# Substitutions in an antibody Fv directed at a mycobacterial sigma factor domain protein

The target was an RNA polymerase sigma factor 70 region 4 type 2 domain-containing protein from Mycobacteriaceae.

Target sequence: MVPSGGADQVKGALTQLSGRYRAMIYRSYYLGWTTAQIAADLGIDDDTVKGELHDALCALRAGLRSGAAQA

Starting Fv: VH: EVQLVESGGGLVQPGGSLRLSCAASGFTFSKYNMNWVRQAPGKGLEWVGFIRNKDFRGTTEYSTSVKGRFTISRDNSKNTLYLQMNSLRAEDTAVYYCARGEARGRIVFWGQGTLVTVSS VL: DIQMTQSPSSLSASVGDRVTITCRASSSVEFLHWYQQKPGKAPKLLIYDASTLQSGVPSRFSGSGSGTDYTLTISSLQPEDFATYYCQQANIFSSTFGQGTKLEIK

In silico complex, binder last:
């Protein structure tokens, strides 16, 4: 089955992220949490979450391209 | 109270440029993704693009209809969103709305819009 | 580039009618939201995540669907419901609105 280019591709890219990056993206975008809430929930400091959310997004975008190509 | 006020609309010739501004108040601006949405007279809504909040380093995404011609930026110290429009075409004629992004891409708060007319 | 096609493009109905508007996506969408817009005003969010009613929206509005096919239903049309309705797909990278459905009296 050819990926639809939408939800399936995004989901595929999410599964390829590290668990930490996936947890940050999920809590931020999907749940709408602040960085402080994410930090408390994951047991890491707020500055680490702030420093890594962009990196997690970049990794997700890269995985999205790879997932589309591998379909 | 959340308020979004667009400005900078006007008449411009095809091929010209125009910069829109959106003044935000009543919330911590840097924490929110911000959207531009346009609506041609008598037509439907069209998503133009958005700029992400500070946590995502203000990265941007655009619809294919404007990519390469329009640039979204923000100044978090001035609580202001911008839309730089270059190489304008007649089909860019629309009311341009500034809109605050919520989780999962919901949009609850909209400005009143500013009209851009691209005409010879 | 996910395309969103609404049906019908317009319809006429009477107060008290049950109205159904559909939204079809060119590919599976992650999140689907519905908006109401009256002339000269900004859109108002009605339903988010396909079926969750936004705060302050009357319970006569409901939404359903998944994947590529979504439906907005107004169970008993009121005079204030005559407006244009839009669906919106969203994911972390993009958003797209449908072309709109204009709901007119009679």
């Amino acid at each position: 089955m050819v990926p639809s280019g939408g939800a399936d591709q995004v989901k595929g890219a999410l599964t390829q992220l590290s668990g930490r990056y996936r947890a940050m993206i999920y809590r931020s975008y999907y749940l709408g949490w602040t960085t402080a809430q994410i930090a408390a929930d994951l047991g890491i400091d707020d500055d680490t979450v702030k420093g890594e959310l962009h990196d997690a997004l970049c990794a997700l975008r890269a995985g999205l391209r790879s997932g589309a190509a591998q379909a | 109270e959340v308020q979004l006020v667009e400005s900078g609309g006007g008449l411009v010739q095809p091929g010209g440029s125009l910069r829109l501004s959106c003044a935000a108040s009543g919330f911590t601006f840097s924490k929110y993704n911000m959207n531009w949405v346009r609506q041609a007279p008598g037509k439907g809504l069209e998503w133009v693009g958005f700029i992400r909040n500070k946590d995502f380093r203000g990265t941007t995404e655009y619809s294919t209809s404007v990519k390469g011609r329009f640039t979204i930026s923000r100044d978090n110290s001035k609580n202001t969103l911008y839309l730089q429009m270059n190489s304008l075409r007649a089909e860019d004629t629309a009311v341009y709305y500034c809109a605050r992004g919520e989780a999962r891409g919901r949009i609850v708060f909209w400005g009143q819009g500013t009209l851009v007319t691209v005409s010879s | 580039d996910i395309q969103m096609t609404q049906s019908p493009s317009s319809l006429s109905a009477s107060v008290g009618d049950r109205v159904t508007i559909t939204c079809r996506a060119s590919s599976s969408v992650e999140f689907l939201h519905w908006y109401q817009q009256k002339p000269g005003k900004a859109p108002k969010l009605l339903i988010y995540d396909a079926s969750t009613l936004q705060s302050g929206v009357p319970s006569r509005f409901s939404g359903s669907g998944s994947g590529t096919d979504y439906t907005l239903t107004i169970s008993s049309l009121q005079p204030e419901d005559f407006a244009t309705y839009y669906c919106q797909q969203a994911n972390i990278f993009s958003s797209t609105f449908g072309q709109g459905t204009k709901l007119e009296i009679k």

The starting site comprised a largely hydrophobic helical surface (target Ile25, Tyr29, Tyr30, Leu53, Leu57, Leu60 and Leu64), bordered by His54, Arg61 and the N-terminal segment. Residues are numbered sequentially along each chain. All structures and binding effects were computed rather than measured. Each variant was built on, and compared with, the best design so far, termed the working design.

## Light-chain Phe93→Trp

The Phe93→Trp variant was predicted to bind far less avidly than the working design. Phenylalanine had rested against target Leu57, Leu60, Arg61 and Leu64, whereas tryptophan gave no reliable model of the complex. The larger ring may not have fitted.

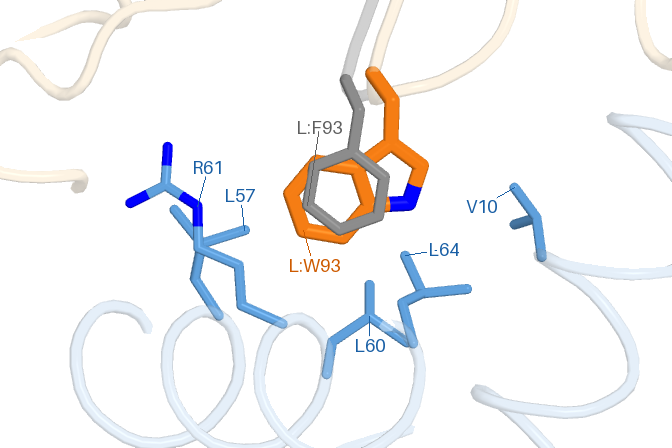
Light-chain Phe93→Trp near target Leu57, Leu60 and Leu64, with the old side chain gray, the new one orange and target residues blue. The close-ups each come from a single predicted structure, whose polar contacts are dashed; only those that persist from model to model count as bonds in the text.

## Light-chain Ser27→Gln and Phe93→Trp

Predicted affinity with these two substitutions was far lower. Ser27 had hydrogen-bonded to the backbone of target Ser4, but the variant could not be placed with confidence. Trp93 alone had behaved likewise, so the effect of glutamine remained unknown.

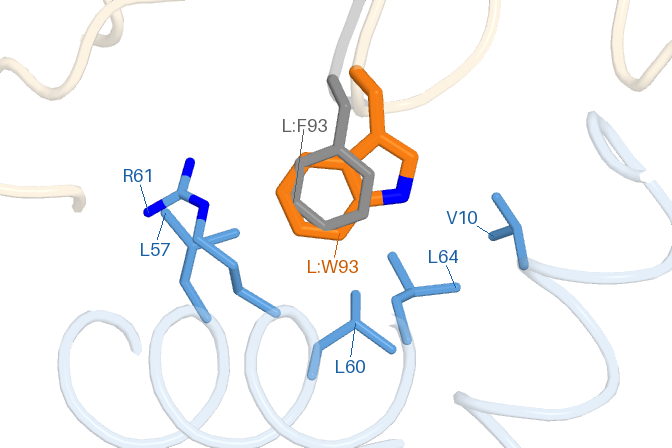
Light-chain Phe93→Trp beside target Leu57, Leu60, Arg61 and Leu64.

## Heavy-chain Ser30→Asp and Arg52→Phe

The predicted effect of this pair was stronger binding, and the variant became the working design. Phe52 kept arginine's contact with target Leu57 while removing a positive charge near Arg61, plausibly relieving repulsion. Heavy-chain Thr59 also gained contacts with target His54 and Leu57. Position 30 made no steady contact before or after, although neither substitution was tested alone.

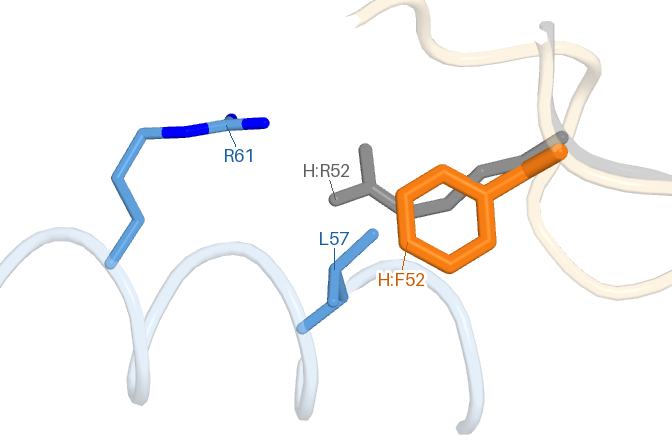
Heavy-chain Arg52→Phe with target Leu57 and Arg61.

## Light-chain Asn91→Ser

Modelled binding under Asn91→Ser was improved, and serine was carried forward. The backbone hydrogen bond to target Tyr29 persisted, while packing against Val10 disappeared, as did heavy-chain Arg104's backbone bond to Tyr29. These losses did not explain the gain; a smaller side chain may simply have fitted better.

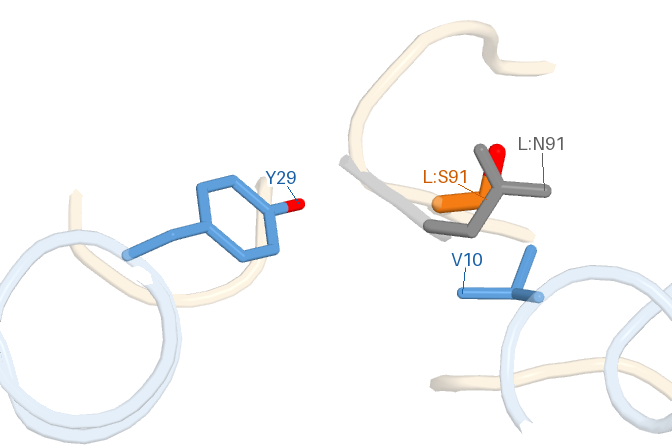
Light-chain Asn91→Ser with target Val10 and Tyr29.

## Heavy-chain Thr59→Met

In the Thr59→Met variant, the predicted interaction was preserved, and threonine was retained. Methionine kept contact with target Leu57 and exchanged a hydrogen bond to His54 for packing against Arg61. Heavy-chain Asp55 and Phe56 lost contact with target Leu53 and Ile25, respectively, so gains and losses may have cancelled.

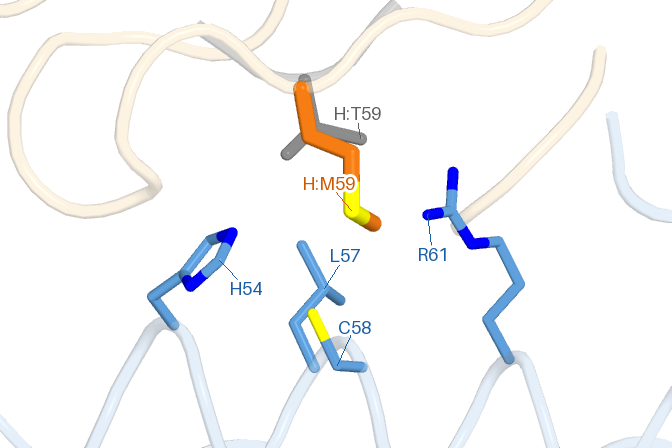
Heavy-chain Thr59→Met with target His54, Leu57 and Arg61.

## Heavy-chain Asn53→Leu

The Asn53→Leu variant was predicted to show weaker binding and was set aside. Leucine reached target Thr35, where asparagine had made no steady contact, and CDR-H3 gained backbone bonds to Tyr29. However, heavy-chain Asp55 lost target Leu53, and Phe56 lost Ile25 and Ser28, which perhaps cost more.

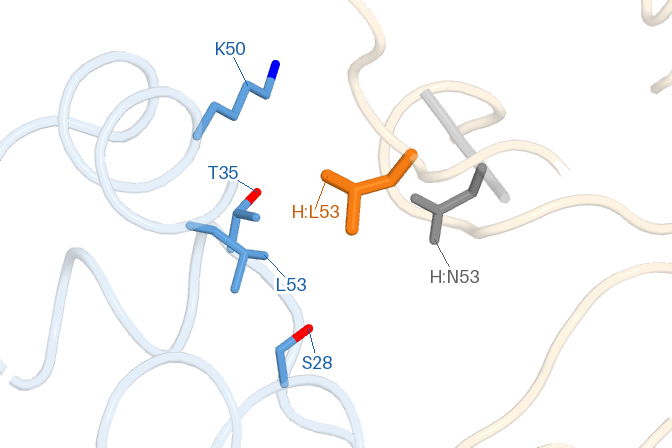
Heavy-chain Asn53→Leu with target Ser28, Thr35 and Leu53.

## Heavy-chain Gly105→Val

The Gly105→Val variant was predicted to bind far less avidly. Glycine had only grazed target Tyr29, yet valine left no credible bound arrangement. CDR-H3 may need the space or backbone freedom that glycine provides.

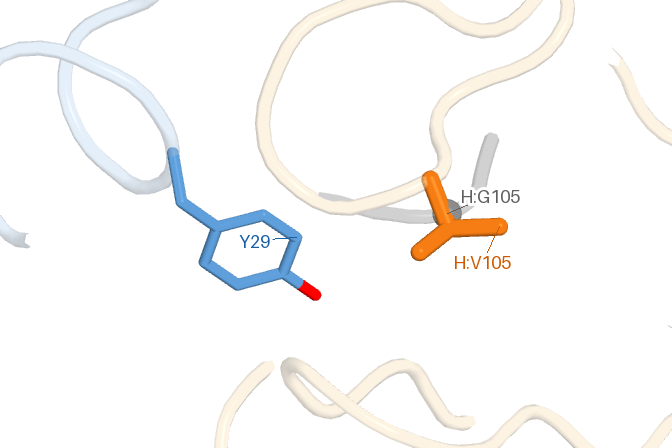
Heavy-chain Gly105→Val beside target Tyr29.

## Heavy-chain Gly105→Ser with light-chain Ser91→Lys and Phe93→Pro

Computed affinity for this combination was far lower, and no dependable complex emerged. The substitutions altered two residues adjoining target Tyr29 and removed the ring lying against Leu57, Leu60 and Leu64. Any of the three could have been responsible.

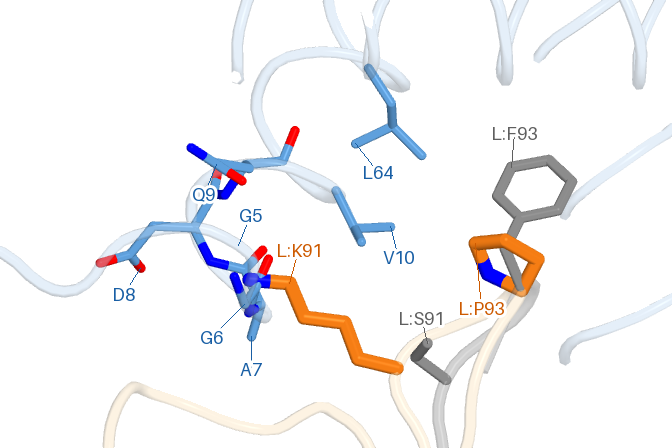
Light-chain Phe93→Pro and Ser91→Lys, laid onto the earlier design's pose, near target Gly5 to Val10 and Leu64.

## Heavy-chain Asn33→Trp and Asn53→Leu with light-chain Ser27→Glu

The predicted effect of these substitutions was stronger binding, and all three entered the working design. Trp33 packed against target Tyr29 and Leu57, which asparagine had not steadily contacted, and heavy-chain Leu53 again reached target Thr35. Glu27 turned a glancing approach into a hydrogen bond with target Ser4 and packing against Gly6.

Heavy-chain Asp30 and Lys31 also formed salt bridges with target Lys50 and Asp46, respectively, although heavy-chain Asp55 and Phe56 lost contacts. Since Asn53→Leu alone had been unfavorable, the gain presumably arose from its companions or from the combination.

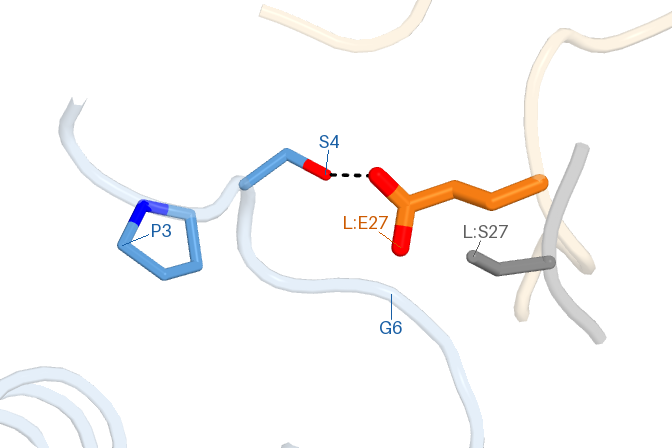
Light-chain Ser27→Glu with target Pro3, Ser4 and Gly6.

## Light-chain Ser91→Asp

Modelled binding under Ser91→Asp was impaired, so serine stayed. Aspartate kept the backbone bond to target Tyr29 and, like the original asparagine, touched Val10. Both compared poorly with serine, suggesting that a larger polar group was unwelcome beside this hydrophobic residue.

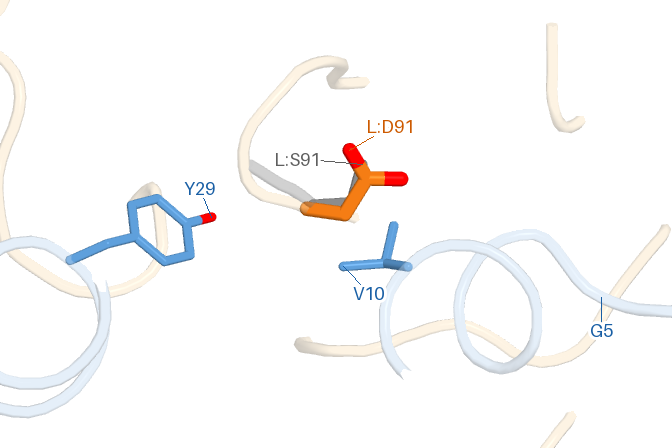
Light-chain Ser91→Asp with target Val10 and Tyr29.

## Heavy-chain Thr59→Met in the Trp33 background

In this Thr59→Met variant, the predicted interaction was strengthened, and methionine was adopted. It again gave up the hydrogen bond to target His54, but now lay across Leu57, Cys58 and Arg61, while heavy-chain Phe52 picked up His54. The heavy-chain Asp55 and Phe56 contacts it had previously cost were already gone, which may explain the different outcome.

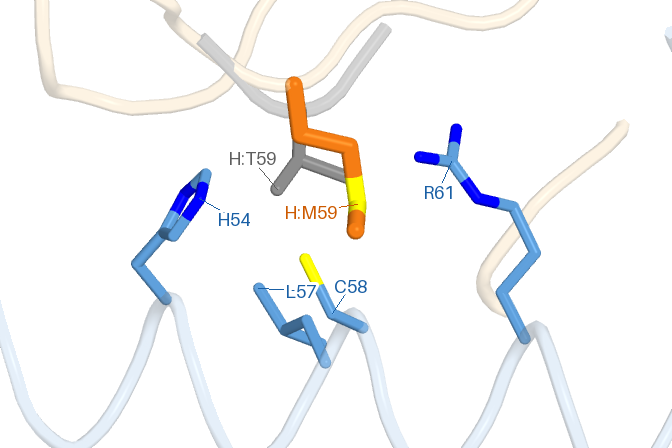
Heavy-chain Thr59→Met with target His54, Leu57, Cys58 and Arg61.

## Heavy-chain Lys31→Leu

The Lys31→Leu variant was expected to bind on par with the working design, and lysine remained. Lysine had formed a hydrogen bond with target Thr35 and a salt bridge with Asp46, but lay near the like-charged Lys50. Leucine instead packed against Thr34 and Ala36, apparently an even exchange.

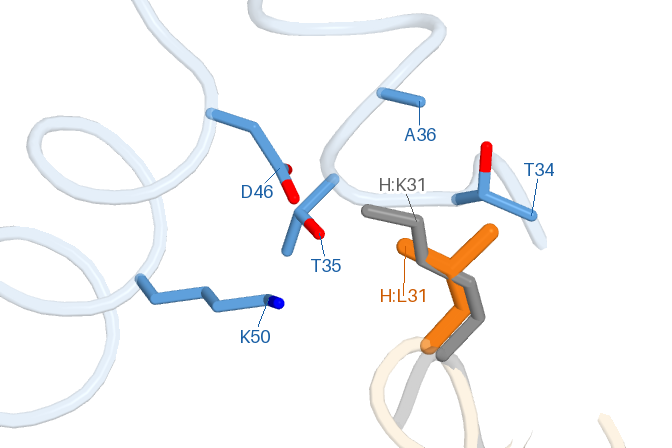
Heavy-chain Lys31→Leu with target Thr34, Ala36, Asp46 and Lys50.

## Heavy-chain Phe52→Tyr and Ala103→Pro with light-chain Ser28→Asn

This variant was predicted to bind far less avidly. Tyr52 kept target Leu57 but lost Leu53 and His54. Pro103 settled against target Gly32, and Asn28 added a hydrogen bond to Asp8. Both CDR-H1 salt bridges disappeared, along with Trp33's contact with target Leu57. This wider disruption may have mattered most, but could not be assigned to one substitution.

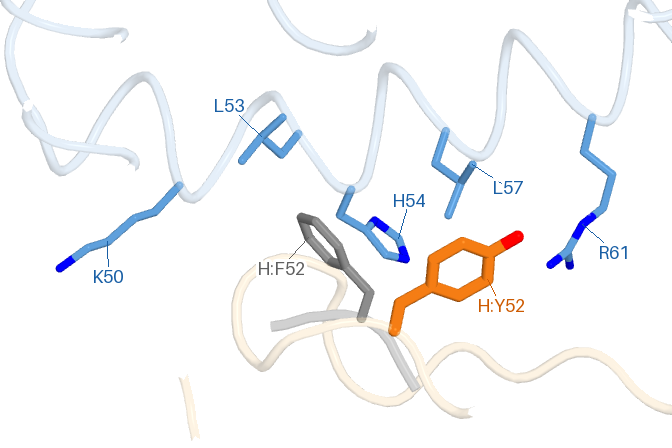
Heavy-chain Phe52→Tyr with target Leu53, His54 and Leu57.

## Heavy-chain Phe52→Met

Predicted affinity with Phe52→Met was similar, and phenylalanine was kept. Methionine retained only target Leu57, while light-chain Ile92 gained Val10. An aromatic ring therefore seemed dispensable, and the loss of contact with target Leu53 and His54 was unlikely by itself to explain the preceding result.

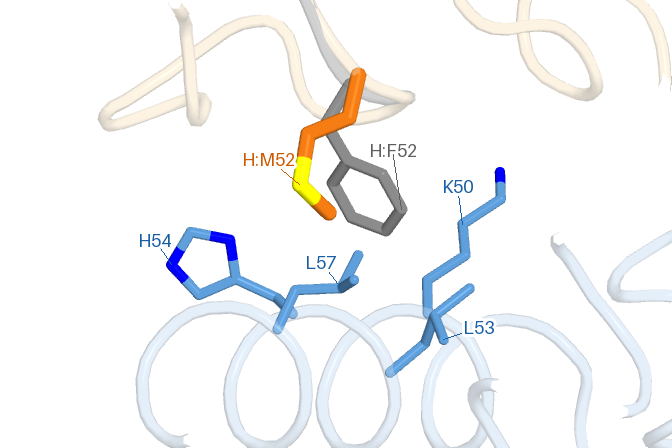
Heavy-chain Phe52→Met with target Leu53, His54 and Leu57.

## Heavy-chain Ala103→Asn

The computed effect of Ala103→Asn was neither stronger nor weaker binding, so alanine stayed. Alanine had only skimmed target residues 29 to 32, whereas asparagine packed against Tyr29 and Gly32 and hydrogen-bonded to the Tyr30 backbone. The cost of shedding water from the amide may have offset these contacts.

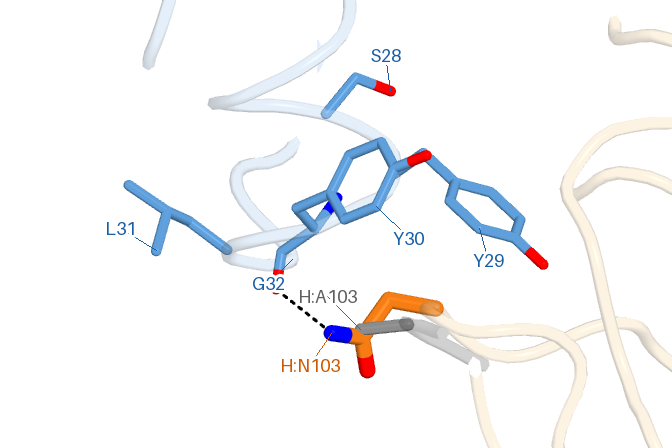
Heavy-chain Ala103→Asn with target Tyr29, Tyr30 and Gly32.

## Heavy-chain Asp30→Arg and Gly105→Ile

Modelled binding under this pair was severely impaired, with no trustworthy complex. Arginine put a positive charge where aspartate had paired with target Lys50, and isoleucine replaced a glycine now backbone-bonded to Tyr29. The earlier valine result suggested that Ile105 could have sufficed, leaving arginine's contribution uncertain.

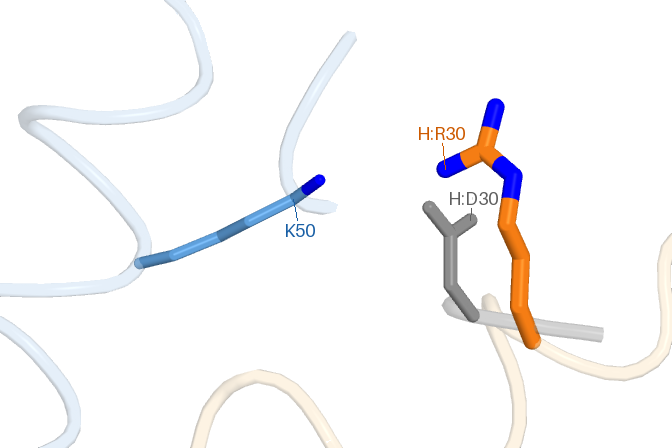
Heavy-chain Asp30→Arg with target Lys50.

## The final design and the preferences of the target

The best design carried heavy-chain Ser30→Asp, Asn33→Trp, Arg52→Phe, Asn53→Leu and Thr59→Met, with light-chain Ser27→Glu and Asn91→Ser. It was predicted to bind far better than the starting Fv, through a confidently modelled interface.

Final Fv: VH: EVQLVESGGGLVQPGGSLRLSCAASGFTFDKYWMNWVRQAPGKGLEWVGFIFLKDFRGMTEYSTSVKGRFTISRDNSKNTLYLQMNSLRAEDTAVYYCARGEARGRIVFWGQGTLVTVSS VL: DIQMTQSPSSLSASVGDRVTITCRASESVEFLHWYQQKPGKAPKLLIYDASTLQSGVPSRFSGSGSGTDYTLTISSLQPEDFATYYCQQASIFSSTFGQGTKLEIK

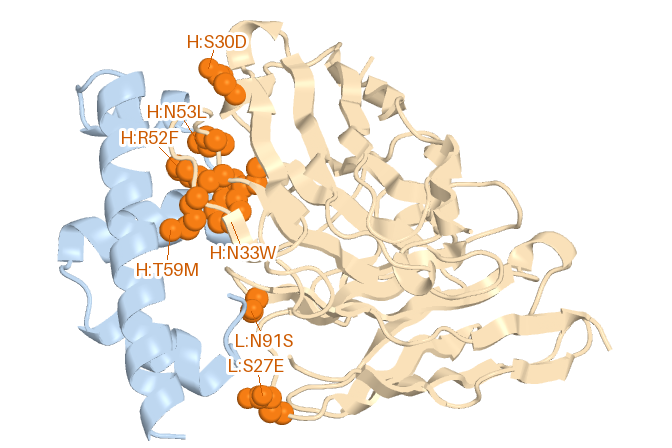
The final complex, with the target pale blue, the binder pale orange and side chains differing from the start as orange spheres.

The predictions favored hydrophobic cover around target Leu57, supplied by heavy-chain Trp33, Phe52 (or methionine) and Met59 with light-chain Ile92 and Phe93. Met59 helped only in the later background. Target Tyr29 and Tyr30 were held by heavy-chain Arg104 and Gly105 and light-chain Glu30, Phe31 and Ser91, through packing and hydrogen bonds, many involving the backbone.

At the rim, the favored design placed acidic heavy-chain Asp30 opposite target Lys50 and Glu61 opposite Arg61 and Arg65, while light-chain Glu27 hydrogen-bonded to Ser4. None of these was tested in isolation, and heavy-chain positions 31 and 103 tolerated different chemistry.

The predictions argued against replacing heavy-chain Gly105, enlarging light-chain Phe93 to tryptophan, or placing asparagine or aspartate at light-chain 91. More tentatively, they disfavored a positive charge at heavy-chain 52, next to target Arg61.